The target was a VOC domain-containing protein from Pseudomonadota. Its binding site spanned several strands and their neighbouring loops, where aromatic side chains lay among many charged ones.

The target sequence: MKIDYIEFSSPELAATKDFFAQAFGWTFNDYGPEYQELADAGVSGGIASGPLAPPLVILKTDDLEAALEKIRAAGAEITKTIFDFPGGRRFEFREPGGTEMAVWSER

The starting binder, a nanobody of 121 residues: QVQLQESGGGLVQAGGSLRLSCTYSGQLPKHGAIGWFRQAPGKERETVATISPSGGFTQYADAVKGRFTISRDNAKDTVYLEMNSLKPEDTAVYYCASGAFVRYEGLWGNWGQGTQVTVSS

In silico complex, binder last:
Amino acid sequence: MKIDYIEFSSPELAATKDFFAQAFGWTFNDYGPEYQELADAGVSGGIASGPLAPPLVILKTDDLEAALEKIRAAGAEITKTIFDFPGGRRFEFREPGGTEMAVWSER
Amino acid sequence: QVQLQESGGGLVQAGGSLRLSCTYSGQLPKHGAIGWFRQAPGKERETVATISPSGGFTQYADAVKGRFTISRDNAKDTVYLEMNSLKPEDTAVYYCASGAFVRYEGLWGNWGQGTQVTVSS
């Protein structure tokens, strides 16, 4: 599994988007007030409207259930169980050191 | 900002076939899922079919399973909806949209203008 996507959480999404556009020239695909997707930032990512949090690093797998069990067996806490989104499915976890991360798959 | 545009709609007799195209200009990220949706007059927009970013995984509404096929050609920036065995109840404006990579299900955006499909009895 490798790093595939970075998701920002911002309580002021419009301000965060405007700063990234002005300061860095990043462009976005607009999904309304809840989400902005990075279109030209060098890595895949998005800005979710939400509480201030560290950027969420998202890994990709071909077998989401196997990845979940492997990560749990390695000592992680599953913080959000598998859920659907338009491009696939994902879950979220916290590793023993406290870093929150996610894993997604197309299946 | 990515822009999506539908084409291929028209008038067809019941039992007939149509192929719709959703062409996008601008760069969809590699996480860009595409969906086909439809809306008949006086009804809510409903999901018809979705396709994963790579094209490897598809989902269909029960009403169209076995009759409709979604596919994508990322080299041509196009997603297709092959509609076979069309019924009068398939009459609607058909829209494509791109799916967001979000924490929660069901966020679609960048909607096209729509293409009319009319199935006569």

Numbering ran sequentially along each chain, not by an antibody scheme. All structures and binding outcomes here were computed, and none was measured.

The target's strands presented the aromatics Y5, Y31, Y35 and W104 near the acids D4, E7 and E37, while its loops supplied F83 to G88, E106 and R107. At the start, the binder's CDR1 loop lay by target D4 and Y5, CDR2 by target E106, and CDR3 across the aromatics. Each mutant was made from the working design, meaning the best one so far.

As a result of F to W at position 57 and F to R at position 101, predicted affinity fell. In CDR2, F57 had rested on target E106 and R107, and in CDR3, F101 had nestled among target Y5, I58, F85 and W104. The mutant could not be placed reliably on the target. A charge in that hydrophobic cluster was a plausible cause, though the mutations were not separated.

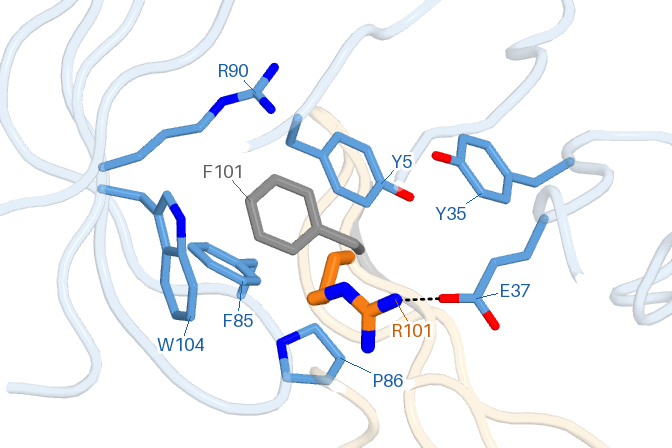
F to R at position 101 near target Y5, F85 and W104, with the old side chain gray, the new one orange and target residues blue. Only one of the repeated predictions is pictured each time, with dashes for its possible hydrogen bonds; the description keeps to bonds found in a majority of the models.

When the binder took on S to N at position 52, F to H at position 57 and G to T at position 106, the result was better predicted binding. The pose shifted. In CDR2, S52 had hydrogen-bonded to target E106, whereas N52 bonded to the backbone of both G87 and E106. H57 settled on the target loop around P86, bonding to D84 and the F85 backbone. In CDR3, T106 pressed on target P86, which glycine had only grazed. Polar groups seemed to suit this loop's exposed backbone, but no single mutation could be credited. All three entered the working design.

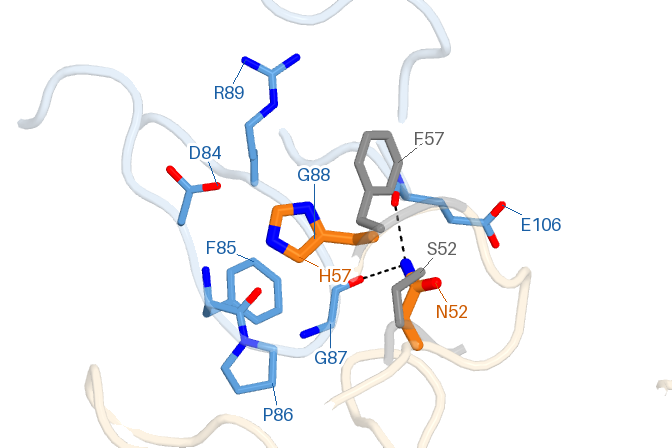
F to H at position 57 and S to N at position 52 by target D84 to R89 and E106, with the old binder laid onto the new pose.

Next came P to Y at position 29, and modelled binding worsened. The CDR1 proline had touched target Y31, and tyrosine reached Y35 and E37 as well. However, binder K30, H31 and H57 lost contact with target Y5, I58 and R89, respectively, suggesting that the larger ring disturbed the fit elsewhere. Proline stayed.

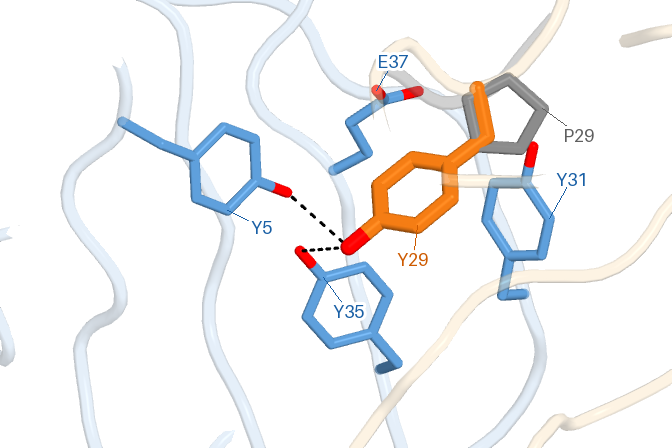
P to Y at position 29 beside target Y31, Y35 and E37.

When S to R at position 54 was introduced, predicted binding held roughly steady. The CDR2 serine had sat against target E106, but arginine hardly reached it and formed no salt bridge despite the opposite charge. Contacts elsewhere were both gained and lost, and the mutation was not kept.

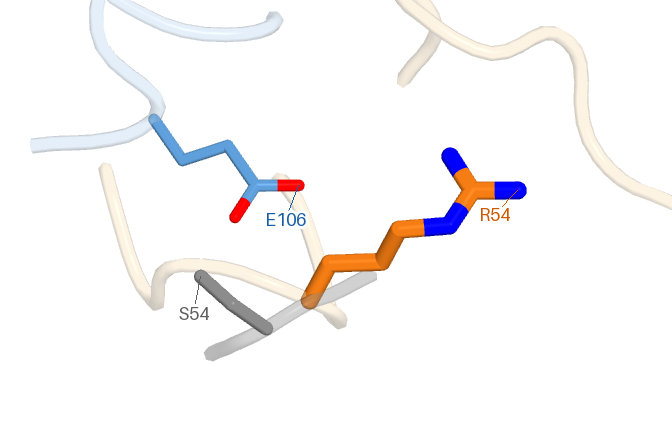
S to R at position 54 near target E106.

Swapping in N to S at position 52 and V to T at position 102 left a weaker predicted binder. Serine still touched target G87 but lacked asparagine's backbone hydrogen bonds. In CDR3, threonine kept valine's contact with target Y35 and lost the one with A48. Either loss could have mattered, and neither mutation was retained.

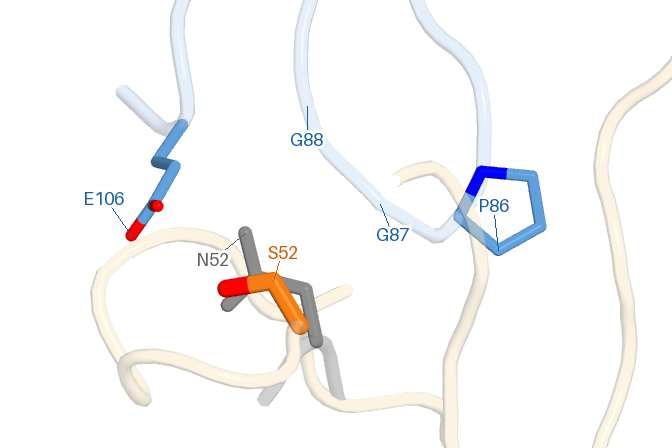
N to S at position 52 near target G87 and E106.

The mutant with L to T at position 28 behaved, in the prediction, much like the working design. This CDR1 leucine had only brushed target Y31 and E37, and threonine made no lasting contact, so there was apparently little to lose. Leucine remained.

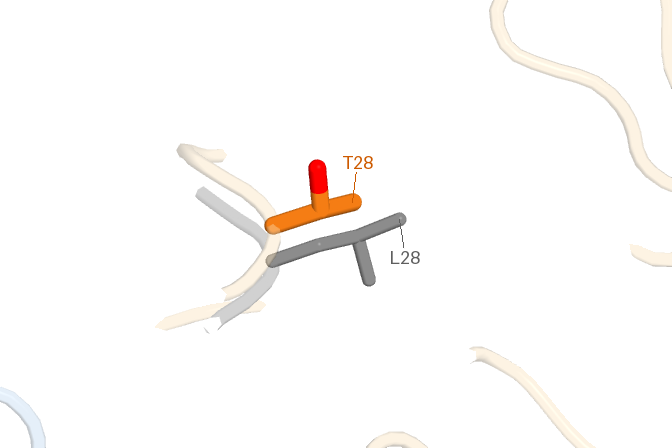
L to T at position 28, with no target residue close enough to be drawn.

With K to L at position 30 and Y to D at position 104, computed affinity was essentially neither gained nor lost. Leucine stayed against target Y5 but gave up lysine's salt bridge to D4. In CDR3, Y104 had lain against target K80, F83 and E92, hydrogen-bonding to E92, whereas aspartate scarcely met K80. New hydrogen bonds from binder Q27 to target Y31 and binder R103 to target S9 may have compensated. The working design was unchanged.

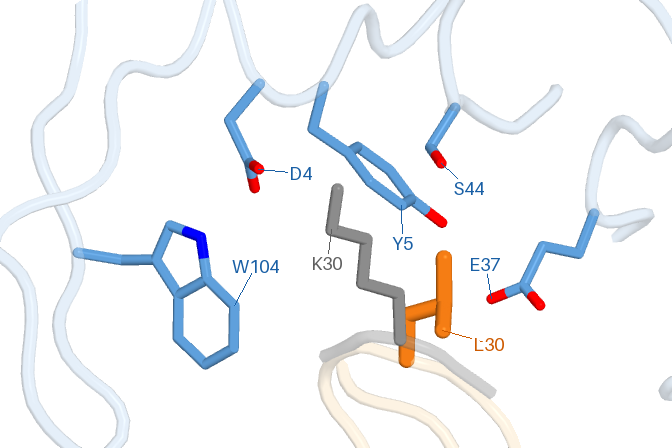
K to L at position 30 among target D4, Y5, E37 and S44.

Giving the binder P to Y at position 29 and V to I at position 102 resulted in poorer predicted binding. Y29 still met target Y31, and I102 still met target Y35 and A48, so the added bulk found no new partners. The contacts explained little, although binder H57 again parted from target R89. Both mutations were dropped.

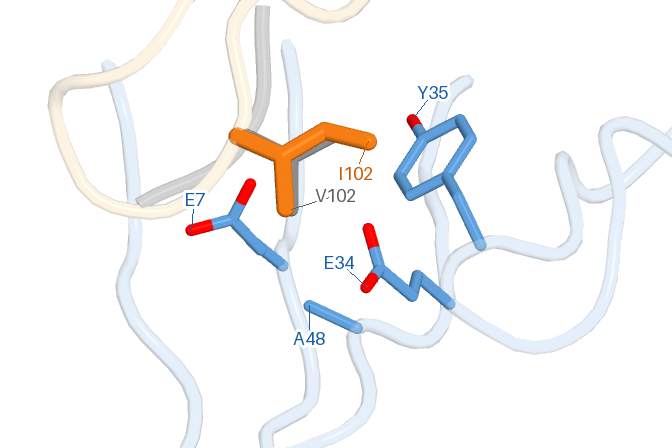
V to I at position 102 beside target Y35 and A48.

Another mutant combined I to V at position 51, Y to H at position 104 and T to S at position 106, and its modelled binding worsened. Position 51 in CDR2 had been marginal to the interface, and histidine kept tyrosine's partners. The clearer losses were at the target's loop: S106 barely reached P86, binder T50 came off that proline, and binder H57 lost its bond to D84. The T106 methyl group may have helped seat this region. None of the three was kept.

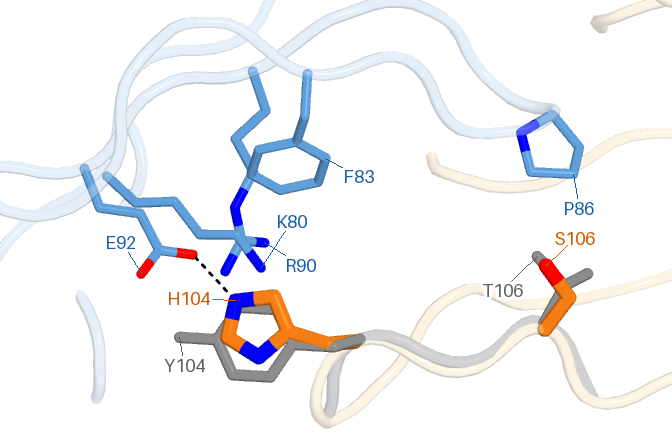
Y to H at position 104 and T to S at position 106 near target K80, F83, P86 and E92.

When F to L at position 101 and Y to S at position 104 were introduced, predicted binding declined. F101 had lain against target F83 and F85, while leucine touched F85 and R90. S104 hydrogen-bonded to target K80 and touched F83, but lost E92. Smaller side chains probably covered the target's rings less well, and both binder aromatics stayed.

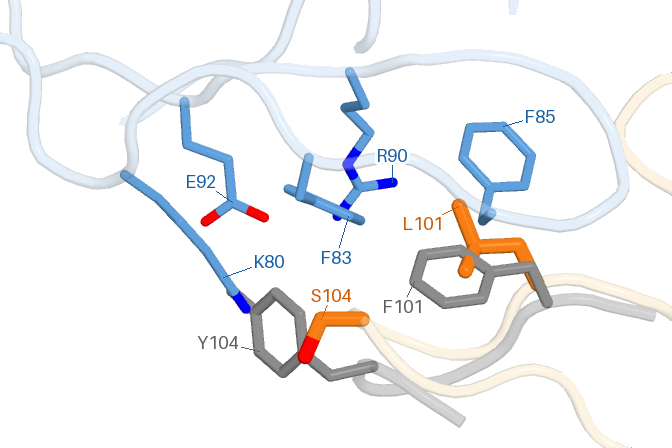
F to L at position 101 and Y to S at position 104 by target K80, F83, F85, R90 and E92.

Swapping in G to A at position 56 and G to L at position 109 made a stronger predicted binder. Neither glycine had offered much contact. Now A56 in CDR2 rested on target R107, and L109 in CDR3 on target Y31, to which the backbone of binder Q27 also bonded. Filling unused space with nonpolar groups probably helped, though their separate contributions were unknown. Both joined the working design.

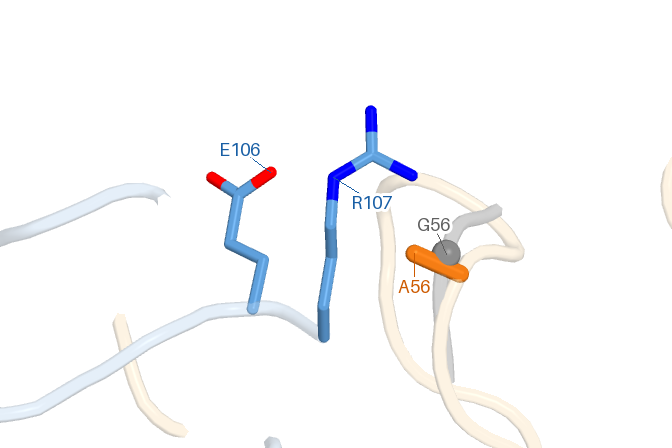
G to A at position 56 beside target E106 and R107.

The mutant with Y to F at position 104 behaved as a poorer binder in the model. Removing only the hydroxyl ended the hydrogen bond to target E92, and the ring also lost steady contact with K80, F83 and E92. The polar tip appeared to hold the ring between these charged neighbours, so tyrosine was retained.

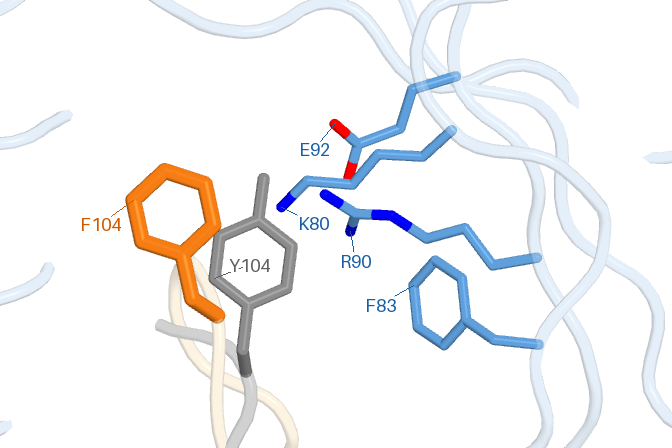
Y to F at position 104 near target K80, F83 and E92.

As a result of K to R at position 30, F to L at position 101 and Y to F at position 104, predicted affinity dropped. Arginine preserved the salt bridge to target D4. Leucine again lost target F83, and F104 touched only target E92, without a hydrogen bond. The CDR3 mutations were thus the likelier causes, and all three were discarded.

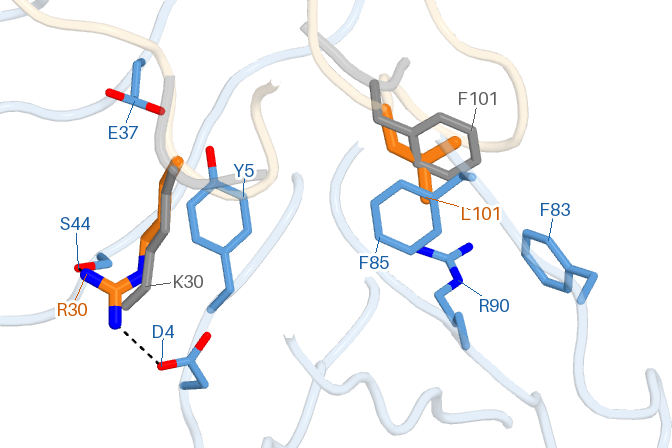
K to R at position 30 and F to L at position 101 with target D4, Y5, F83 and F85.

Once the binder took on H to R at position 57 and Y to L at position 104, the result was weaker computed binding. Arginine formed a salt bridge with target D84, but lost histidine's bonds to the loop backbone and approached the like charge of target R89. Leucine kept target K80 and F83 but lost E92. The salt bridge apparently did not repay these costs, and the working design stood.

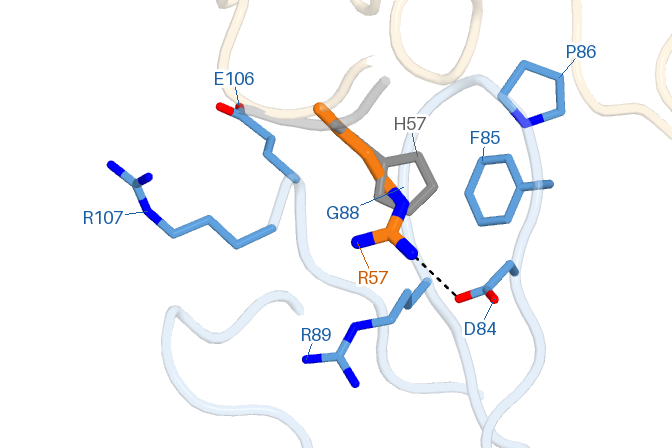
H to R at position 57 near target D84, G88, R89 and R107.

For H to F at position 31, the consequence was improved predicted binding. The CDR1 histidine had sat among target Y5, I58 and W104, hydrogen-bonding to W104. Phenylalanine gave up that bond, kept those neighbours and reached target F85 too. Although binder K30 also lost some contacts, a nonpolar ring seemed to suit this hydrophobic cluster better. The mutation was carried forward.

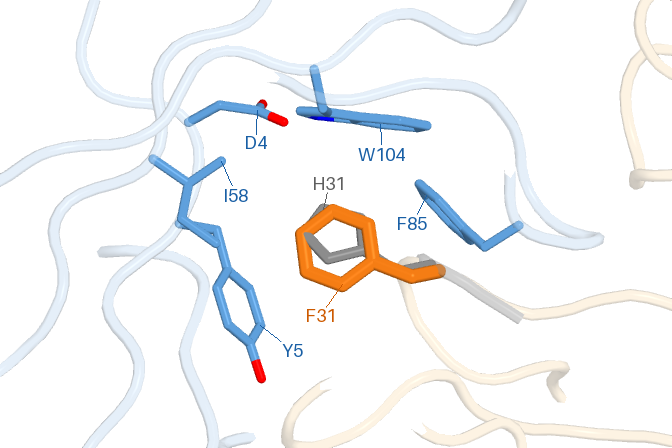
H to F at position 31 among target Y5, I58, F85 and W104.

When N to S at position 52 and A to T at position 100 were introduced, modelled binding declined. Serine again lacked the bonds to the backbone of target G87 and E106, probably being too short. In CDR3, threonine only skimmed target Y35, where alanine had fitted closely. Neither mutation was kept.

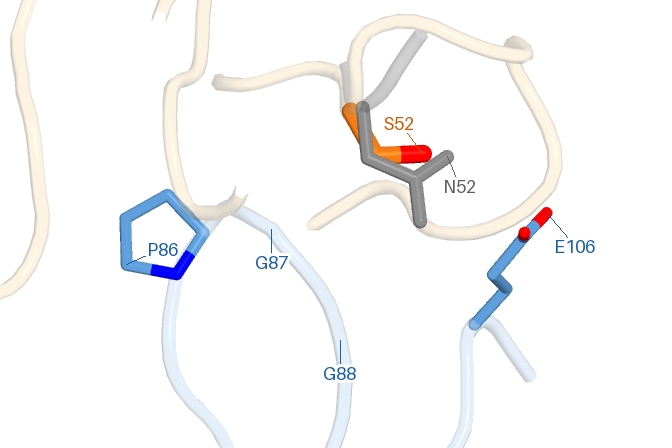
N to S at position 52 beside target P86, G87, G88 and E106.

The best design overall carried S to N at position 52, F to H at 57, G to T at 106, G to A at 56, G to L at 109 and H to F at 31. It was predicted to bind far better than the start, with a confidently modelled interface.

Its sequence: QVQLQESGGGLVQAGGSLRLSCTYSGQLPKFGAIGWFRQAPGKERETVATINPSGAHTQYADAVKGRFTISRDNAKDTVYLEMNSLKPEDTAVYYCASGAFVRYETLWLNWGQGTQVTVSS

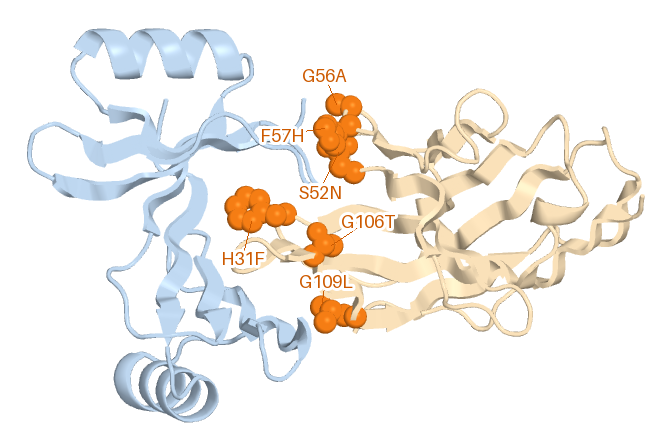
The whole final complex, with the target pale blue, the binder pale orange and side chains that differ from the start as orange spheres.

The predictions favored nonpolar side chains against the target's aromatics: binder F31 among target Y5, I58, F85 and W104, binder F101 on target F83 and F85, and binder V102 on target Y35. Binder L109 and A56, gained together, covered target Y31 and R107. Around the target's P86 loop, the favored arrangement had binder N52 and H57 hydrogen-bonding to the backbone, with T106 and W108 against the proline. At binder position 104, tyrosine offered both a ring and a bond to target E92.

The predictions argued against tyrosine at binder position 29 and phenylalanine at 104, although aspartate at 104 was tolerated alongside leucine at 30. Less certainly, because these mutations came in combinations, they also disfavored serine at 52 or 106, arginine at 57, and arginine or leucine at 101.